Scientist: The target is a KTSC domain-containing protein from Gilsonvirus, or possibly one domain of it.

Target sequence: MFIDDPSIFLKDAEDETYVGLDSYSGGYPYRATTLKEVHFFSTVEEAEEYANHWPGRFTIHRLTSMNSERIS

Starting design, a 91-residue minibinder: MILYAARVELESGRVYRFTPNDLNAAPLATAEAARYQTALLAMRRVARAERGGEPERHLGLLSNDGREAVILVRVRGERLRIAINFTRVNQ

This is the structural model for those sequences.
Amino acid sequence: MFIDDPSIFLKDAEDETYVGLDSYSGGYPYRATTLKEVHFFSTVEEAEEYANHWPGRFTIHRLTSMNSERIS
Amino acid sequence: MILYAARVELESGRVYRFTPNDLNAAPLATAEAARYQTALLAMRRVARAERGGEPERHLGLLSNDGREAVILVRVRGERLRIAINFTRVNQ
């Protein structure tokens, strides 16, 4: 795992939906439906802050070699 | 046996398209294994083309429906983000 590389992301508990950040609007969070748009956070704390935008909908994950593991 | 082609898109907007022959991919018994092989082979080709080096480390995620992957790879000390769309190839 890359220590300096952001690797934490948010996935909907029920379907293949993620959190992206809209760089054009200064990073406003949105529901992304493609992996191209997924935002990778550097810390769990940052990811938790964004997950609160949709309480109860997203779980927090970390990338591995070619998959992910849930961490909360 | 199963083979996948890959369309790769970078954050820069640059696109690469690889057939299984382009990648010298071997046919594999499961779709997941074949997508994994194609993703790794495409990653190596893109790393060489974009940075002139080999992948040093990578992290990645395959979608549940098998249509896409995203890879974060470090090449020559710099991060590269690779978005992949897979297409199954008959034979």
């Amino acid at each position: 795992m890359f220590i300096d590389d952001p690797s934490i992301f948010l996935k909907d508990a029920e379907d293949e939906t993620y959190v992206g950040l809209d760089s054009y609007s200064g990073g406003y969070p949105y529901r992304a439906t493609t992996l191209k748009e997924v935002h990778f956070f550097s810390t769990v704390e940052e990811a938790e802050e964004y997950a609160n935008h949709w309480p109860g909908r997203f779980t927090i994950h970390r990338l591995t070699s070619m998959n992910s593991e849930r961490i909360s | 046996m199963i083979l996948y082609a890959a369309r790769v898109e970078l954050e820069s907007g640059r696109v690469y398209r690889f057939t299984p022959n382009d990648l010298n991919a071997a046919p594999l018994a499961t779709a997941e294994a074949a997508r994994y092989q194609t993703a790794l082979l495409a990653m190596r080709r893109v790393a060489r083309a974009e940075r002139g080096g080999e992948p040093e480390r990578h992290l990645g995620l395959l979608s549940n429906d098998g249509r896409e992957a995203v890879i974060l790879v470090r090449v020559r000390g710099e991060r590269l983000r690779i978005a992949i769309n897979f297409t199954r190839v008959n034979q």

What is the site like?

Colleague: The structures and outcomes here are all computed, not measured. The binder's third strand pairs with the target's backbone at T64, S65 and N67. Its sheet covers a hydrophobic patch made of target F9, L35, F40 and L63, with charged target residues D5, E16 and K36 around it.

Scientist: What do the binder mutations H58F and A83W do? H58 grazes target S65 and M66, and A83 rests against target K36.

Colleague: Computed binding stays about level, so the starting design remains the current lead. F58 packs on target M66, W83 covers target T34, L35 and K36, and binder R79 gains a salt bridge to target D5. The contacts don't explain why this brings no benefit.

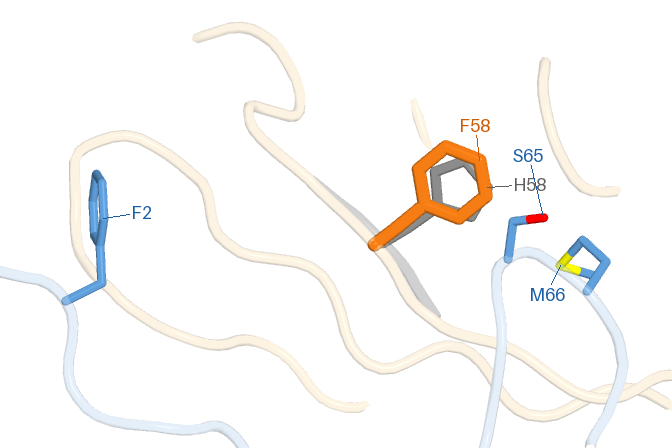
H58F beside target F2, S65 and M66, with the old side chain gray, the new one orange and target residues blue. The close-ups each come from a single predicted structure, whose polar contacts are dashed; only those that persist from model to model count as bonds in the text.

Scientist: What about S63I, E68V and R79V? Binder S63 touches target L35, R79 brushes target D5 and P6, and E68 packs on target T34 and L35 while hydrogen-bonding to the L35 backbone.

Colleague: Predicted affinity falls sharply, and no reliable pose emerges. Valine cannot make E68's side-chain hydrogen bond, which may matter, though any of the mutations could contribute.

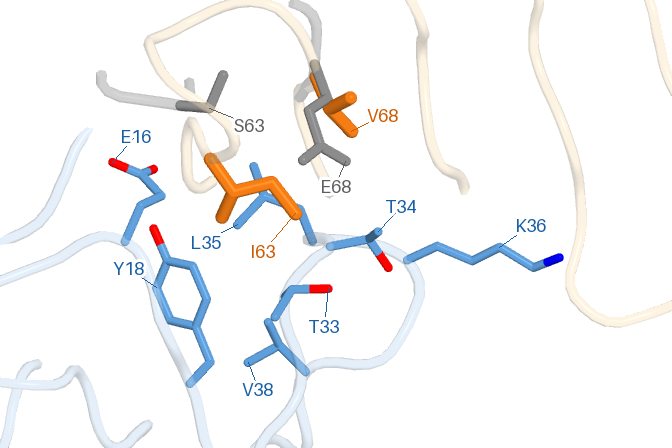
E68V and S63I superimposed on the lead's pose, near target Y18, T34 and L35.

Scientist: And E68P, V73D and R81N? Binder E68 holds target L35, and V73 has no stable contact. R81 lies on target F40 and hydrogen-bonds to the target backbone at L35, K36 and V38.

Colleague: The modelled interface deteriorates badly, leaving the placement uncertain. Asparagine is probably too short to replace arginine, while proline and aspartate are both poor strand formers, so the fold may suffer too.

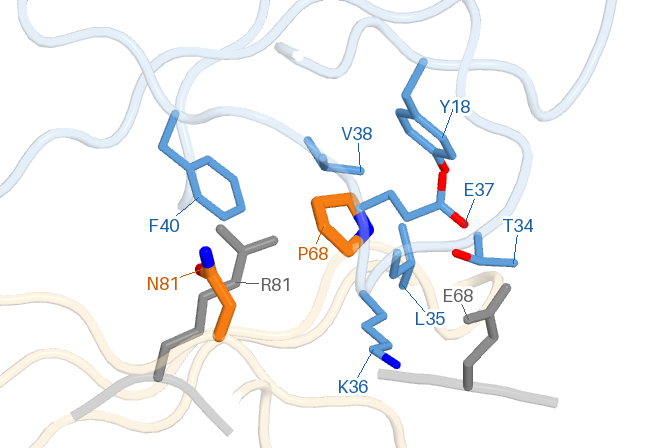
R81N and E68P superimposed on the lead's pose, near target L35, K36, V38 and F40.

Scientist: How about H58Q with N64S? Binder H58 is only in glancing contact, while N64 packs and hydrogen-bonds against target E16.

Colleague: Predicted affinity hardly moves, and the lead stands. Q58 just skims target T64 and S65. Binder S64 loses the packing but keeps the hydrogen bonds to E16, suggesting that a small hydroxyl can stand in for the amide.

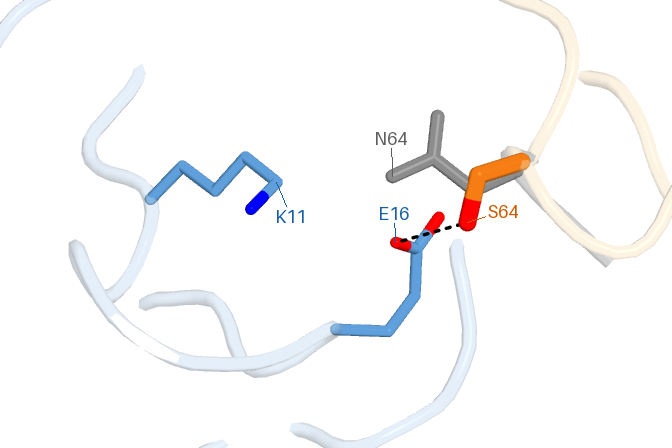
N64S beside target K11 and E16.

Scientist: Now take L61I and L72Y. Binder L61 sits among target F9, L35, L63 and N67, and L72 lies on target F40 and L63.

Colleague: Computed binding goes down steeply, with no trustworthy pose. Isoleucine branches closer to the backbone, and tyrosine brings bulk and a hydroxyl to a greasy patch. Either might spoil the fit.

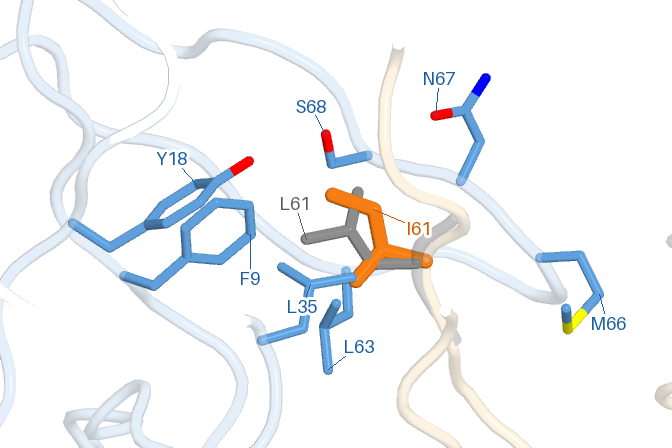
L61I among target F9, L35, L63 and N67.

Scientist: What happens with E9G, L59I and L72F? Binder E9 forms a salt bridge with target K36, L59 touches target L63 and T64, and L72 covers target F40 and L63.

Colleague: This candidate is expected to reduce affinity. I59 adds target S7 to its partners and F72 keeps the leucine's contacts, but G9 no longer reaches the target. The lost salt bridge is a plausible cause, though not an isolated one.

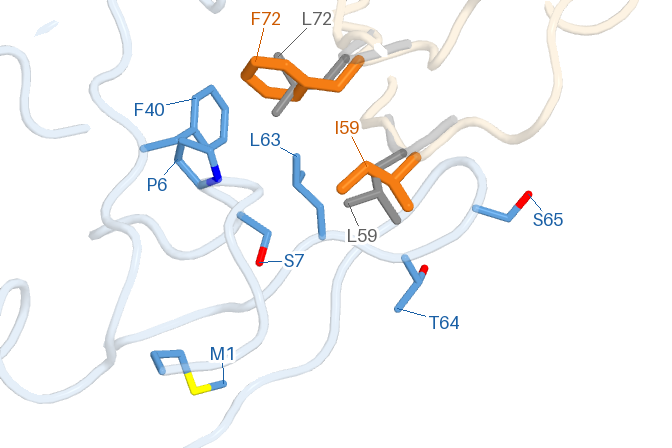
L59I and L72F near target S7, F40, L63 and T64.

Scientist: And L61R, L62R and N64T? Binder L61 occupies the hydrophobic patch, L62 packs on target M66, and N64 bonds to target E16.

Colleague: There is a large fall in predicted affinity, and the binder finds no dependable position. Putting long, charged side chains against nonpolar surfaces is probably costly. Threonine's part is unknown.

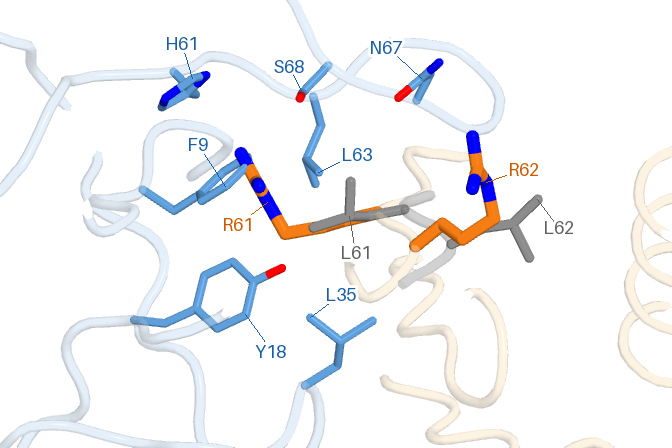
L61R and L62R superimposed on the lead's pose, near target F9, L35, L63 and N67.

Scientist: What of R57Y and R79N? Binder R57 lightly touches target M1 and F2, and R79 does the same at target D5 and P6.

Colleague: The modelled interface is about as good as before, so neither is kept. Y57 packs on M1 and F2 and bonds to the M1 backbone, N79 bonds to D5, and binder H58 bonds to the target's S65 backbone. These peripheral contacts may be too exposed to add much.

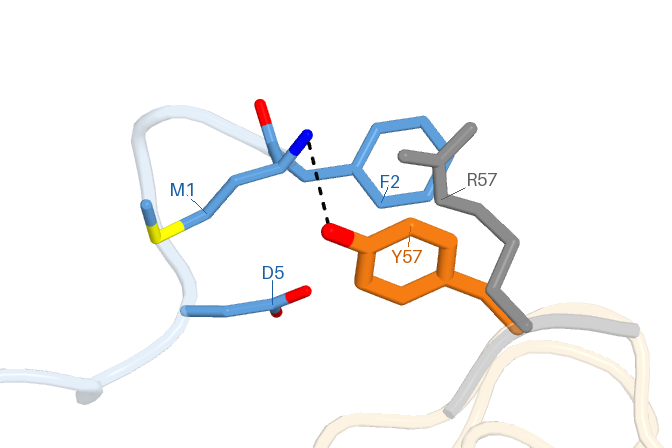
R57Y beside target M1, F2 and D5.

Scientist: Consider S12T, H58F and G60A. Binder S12 has no lasting contact, H58 grazes target S65 and M66, and G60 pairs backbone to backbone with target T64, S65 and N67.

Colleague: Computed binding goes down. T12 stays clear, F58 barely meets target S65, and A60 loses the backbone pairing. Binder E9 releases target K36 and I71 leaves target M66, although R79 gains a salt bridge to target D5. The lost pairing may contribute, but other contacts shift with it.

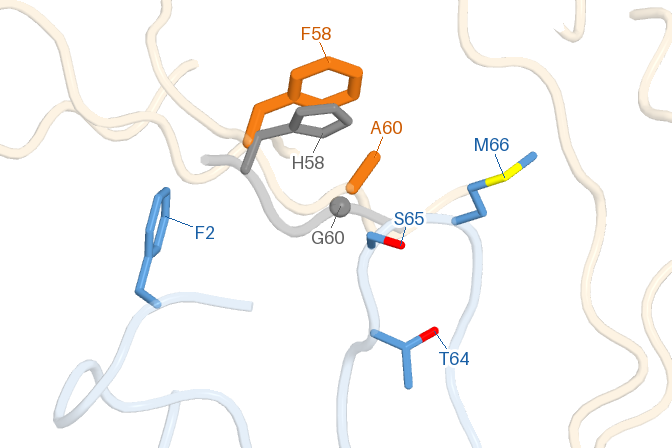
G60A and H58F near target T64, S65 and M66.

Scientist: How do Y36L, L61E and R74T fare? Binder Y36 packs on target M66, L61 on target F9, L35, L63 and N67, and R74 has a salt bridge to target D5.

Colleague: The modelled interface deteriorates. Binder L36 still meets M66, but E61 retains only L35 and T74 loses the salt bridge. A carboxylate beside the hydrophobic patch and the missing charge pair could both play a part.

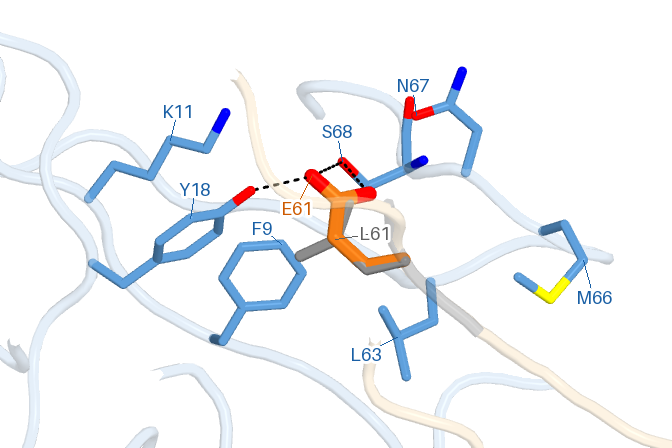
L61E near target F9, Y18, L63 and N67.

Scientist: What about V8A with G60L? Binder V8 makes no consistent contact, and G60 pairs with the target backbone at T64, S65 and N67.

Colleague: Predicted affinity rises, and this candidate becomes the current lead. A8 stays off the target, and L60 keeps only the pairing with target T64. Binder H58 now packs and bonds against target S65, while I71 leaves target M66. The strand may settle differently, but the contacts don't clearly explain the gain. Glycine evidently isn't required at position 60.

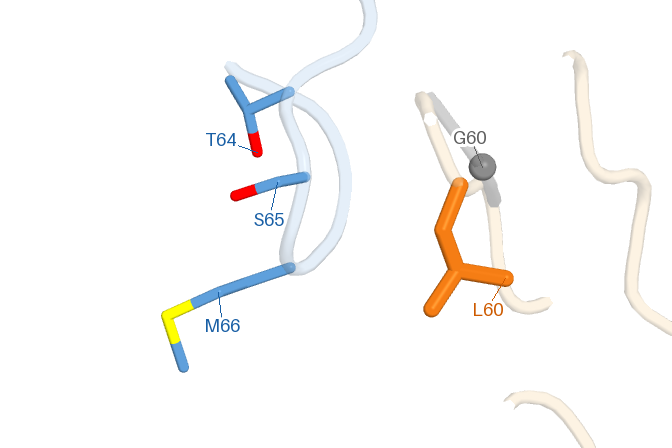
G60L beside target T64, S65 and M66.

Scientist: On that lead, what do H58F, L59G and A83W do? Binder H58 bonds to target S65, L59 packs on target L63 and T64, and A83 touches target K36.

Colleague: They are expected to enhance affinity, and all are carried forward. F58 packs on target S65, G59 makes only light contact, and W83 spreads over target T34, L35 and K36. Binder Y36 gains a bond to the target's S65 backbone, L61 reaches target Y18 and R79 meets target P6. Binder N64 loses its bonds to target E16, and E9 its packing on K36. H58F and A83W were neutral earlier, so glycine may let the strand reseat, but the background has changed too.

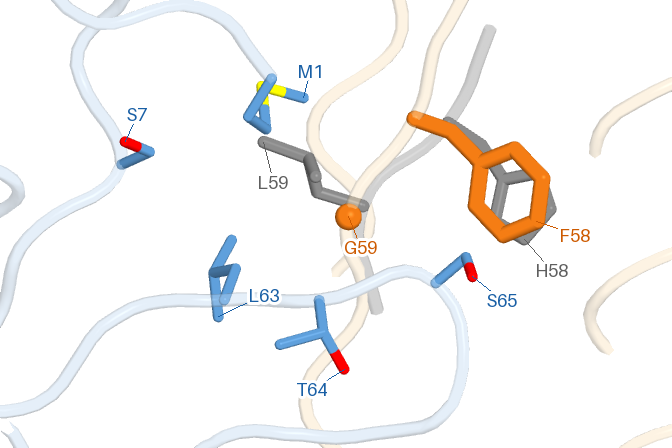
L59G and H58F near target L63, T64 and S65.

Scientist: And R57F with S63L? In the current lead, R57 bonds to the target's M1 backbone and packs on target F2, while binder S63 touches target L35.

Colleague: Computed binding goes down a long way. F57 keeps F2 but loses the hydrogen bond, and binder L63 packs on target Y18 and L35. Binder R81 also loses its bonds to the target backbone, so the bulkier leucine may be pushing that region out of place.

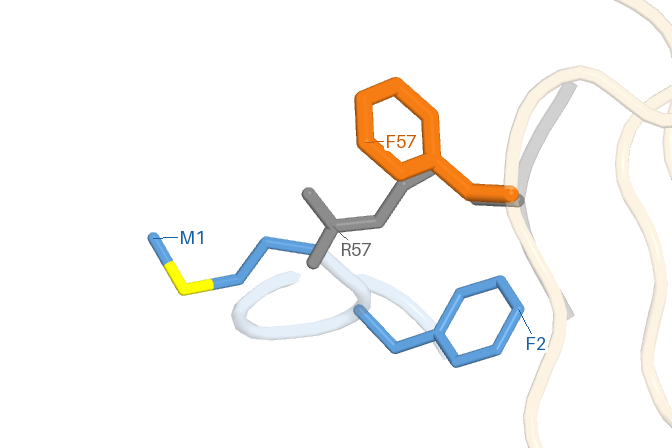
R57F beside target M1 and F2.

Scientist: What follows from E9W, R57M and E68L? Binder E9 pairs with target K36, R57 contacts target M1 and F2, and E68 holds target T34 and L35.

Colleague: The modelled interface deteriorates severely, and no pose is convincing. Each mutation swaps a charged group for a nonpolar one, presumably sacrificing a salt bridge or hydrogen bond.

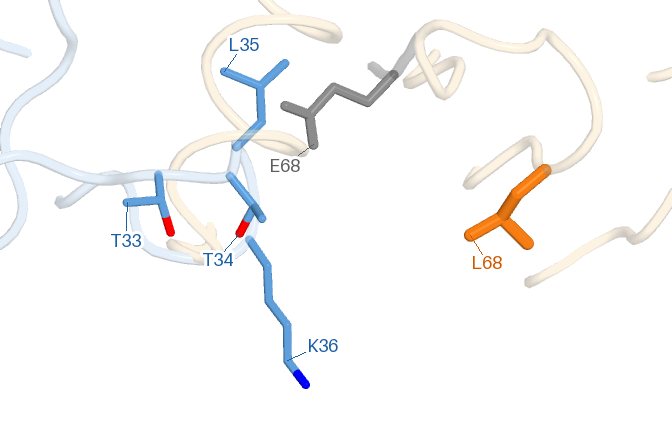
E68L superimposed on the lead's pose, near target T34, L35 and K36.

Scientist: How about G59N and E68K? Binder G59 skims target L63, T64 and S65, and E68 bonds to the target's L35 backbone.

Colleague: Predicted affinity falls heavily, with the binding mode unresolved. Lysine cannot accept a hydrogen bond as glutamate does, and it puts positive charge near target K36. Asparagine might also crowd the paired strands.

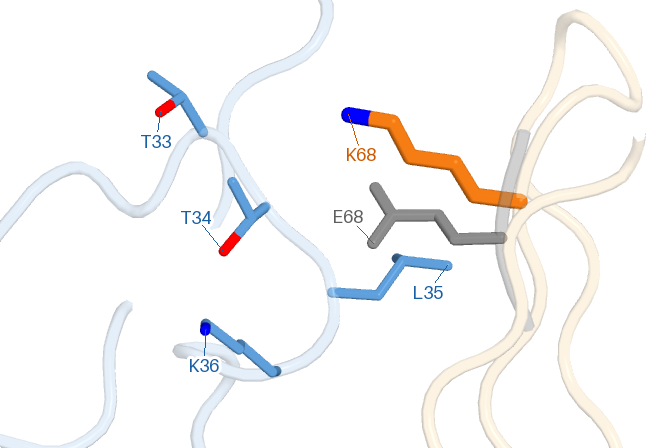
E68K beside target T34, L35 and K36.

Scientist: And L61Q, E68K and R81V? Binder L61 packs on target F9, Y18, L35 and L63, while E68 and R81 grip the target backbone around L35.

Colleague: These are expected to reduce affinity greatly, and the model cannot place the binder with confidence. Losing the glutamate and arginine together probably undoes that grip, so this says little about glutamine itself.

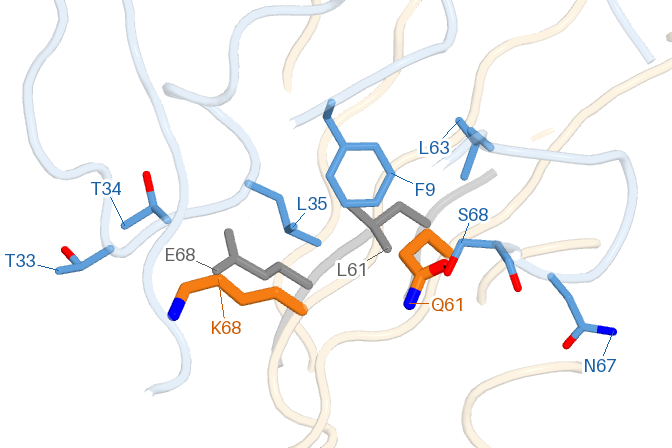
L61Q and E68K near target F9, T34, L35 and L63.

Scientist: What about L61N with D65N? Binder L61 has those same hydrophobic partners, and D65 has no regular contact.

Colleague: The modelled interface improves, making this the current lead. N61 packs on target F9 and hydrogen-bonds to target S68, and N65 packs on target E16. Binder L60 gains backbone pairing with target S68 and packing on target S65 and N67. Binder S63, R79 and W83 lose touch with target L35, P6 and T34, respectively. The short amide may favor longer strand pairing, and removing aspartate's charge may ease repulsion from E16. Their shares can't be separated.

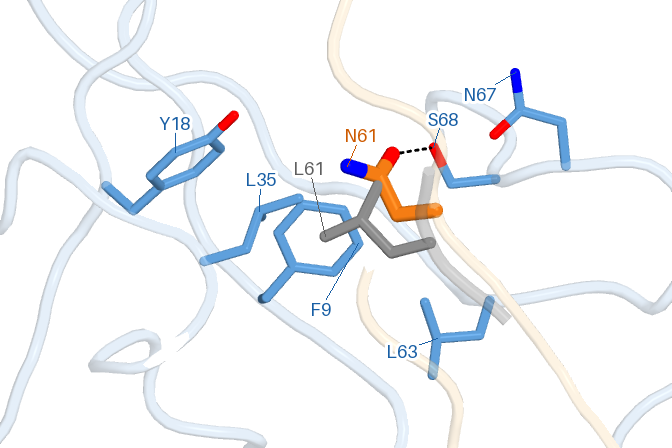
L61N near target F9, L35, N67 and S68.

Scientist: Which design comes out best overall?

Colleague: That one, carrying V8A, H58F, L59G, G60L, L61N, D65N and A83W. Its predicted affinity is far above the start's, and its interface is modelled with confidence.

Final design: MILYAARAELESGRVYRFTPNDLNAAPLATAEAARYQTALLAMRRVARAERGGEPERFGLNLSNNGREAVILVRVRGERLRIWINFTRVNQ

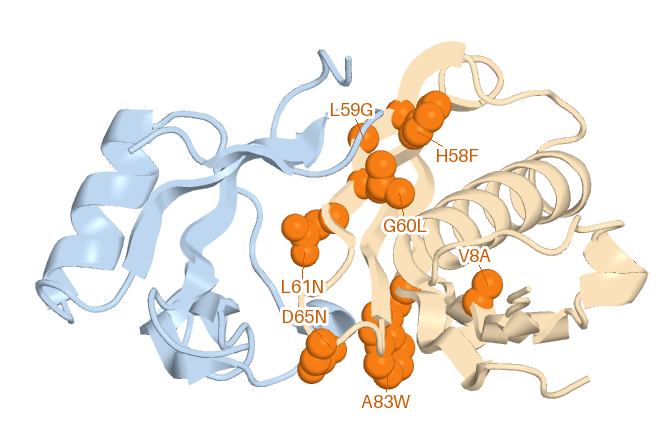
The final complex, with the target pale blue, the binder pale orange and side chains that differ from the start as orange spheres.

Scientist: So what does this target want from a binder?

Colleague: The predictions favor a strand paired with the target's backbone at T64 and S68. The best arrangement has binder F58, G59 and L60, followed by a short amide at 61 that bonds to target S68. Binder V70 and L72 provide aliphatic cover for target L35, F40 and L63, while aromatic Y36 and W83 lie against target M66 and K36, respectively.

They also favor keeping the binder's polar anchors: acidic E68 and long, basic R81 on the target backbone around L35, and E9 opposite target K36. Near target E16, neutral polar residues suit binder positions 64 and 65.

Since the mutations came in groups, the cautions apply to combinations. Computed binding went down in every candidate that replaced binder E9, E68 or R81, put a charge at 61, enlarged S63, or put an aromatic ring at 72. Those are the changes to avoid, and extra contacts at the rim should not be assumed to help.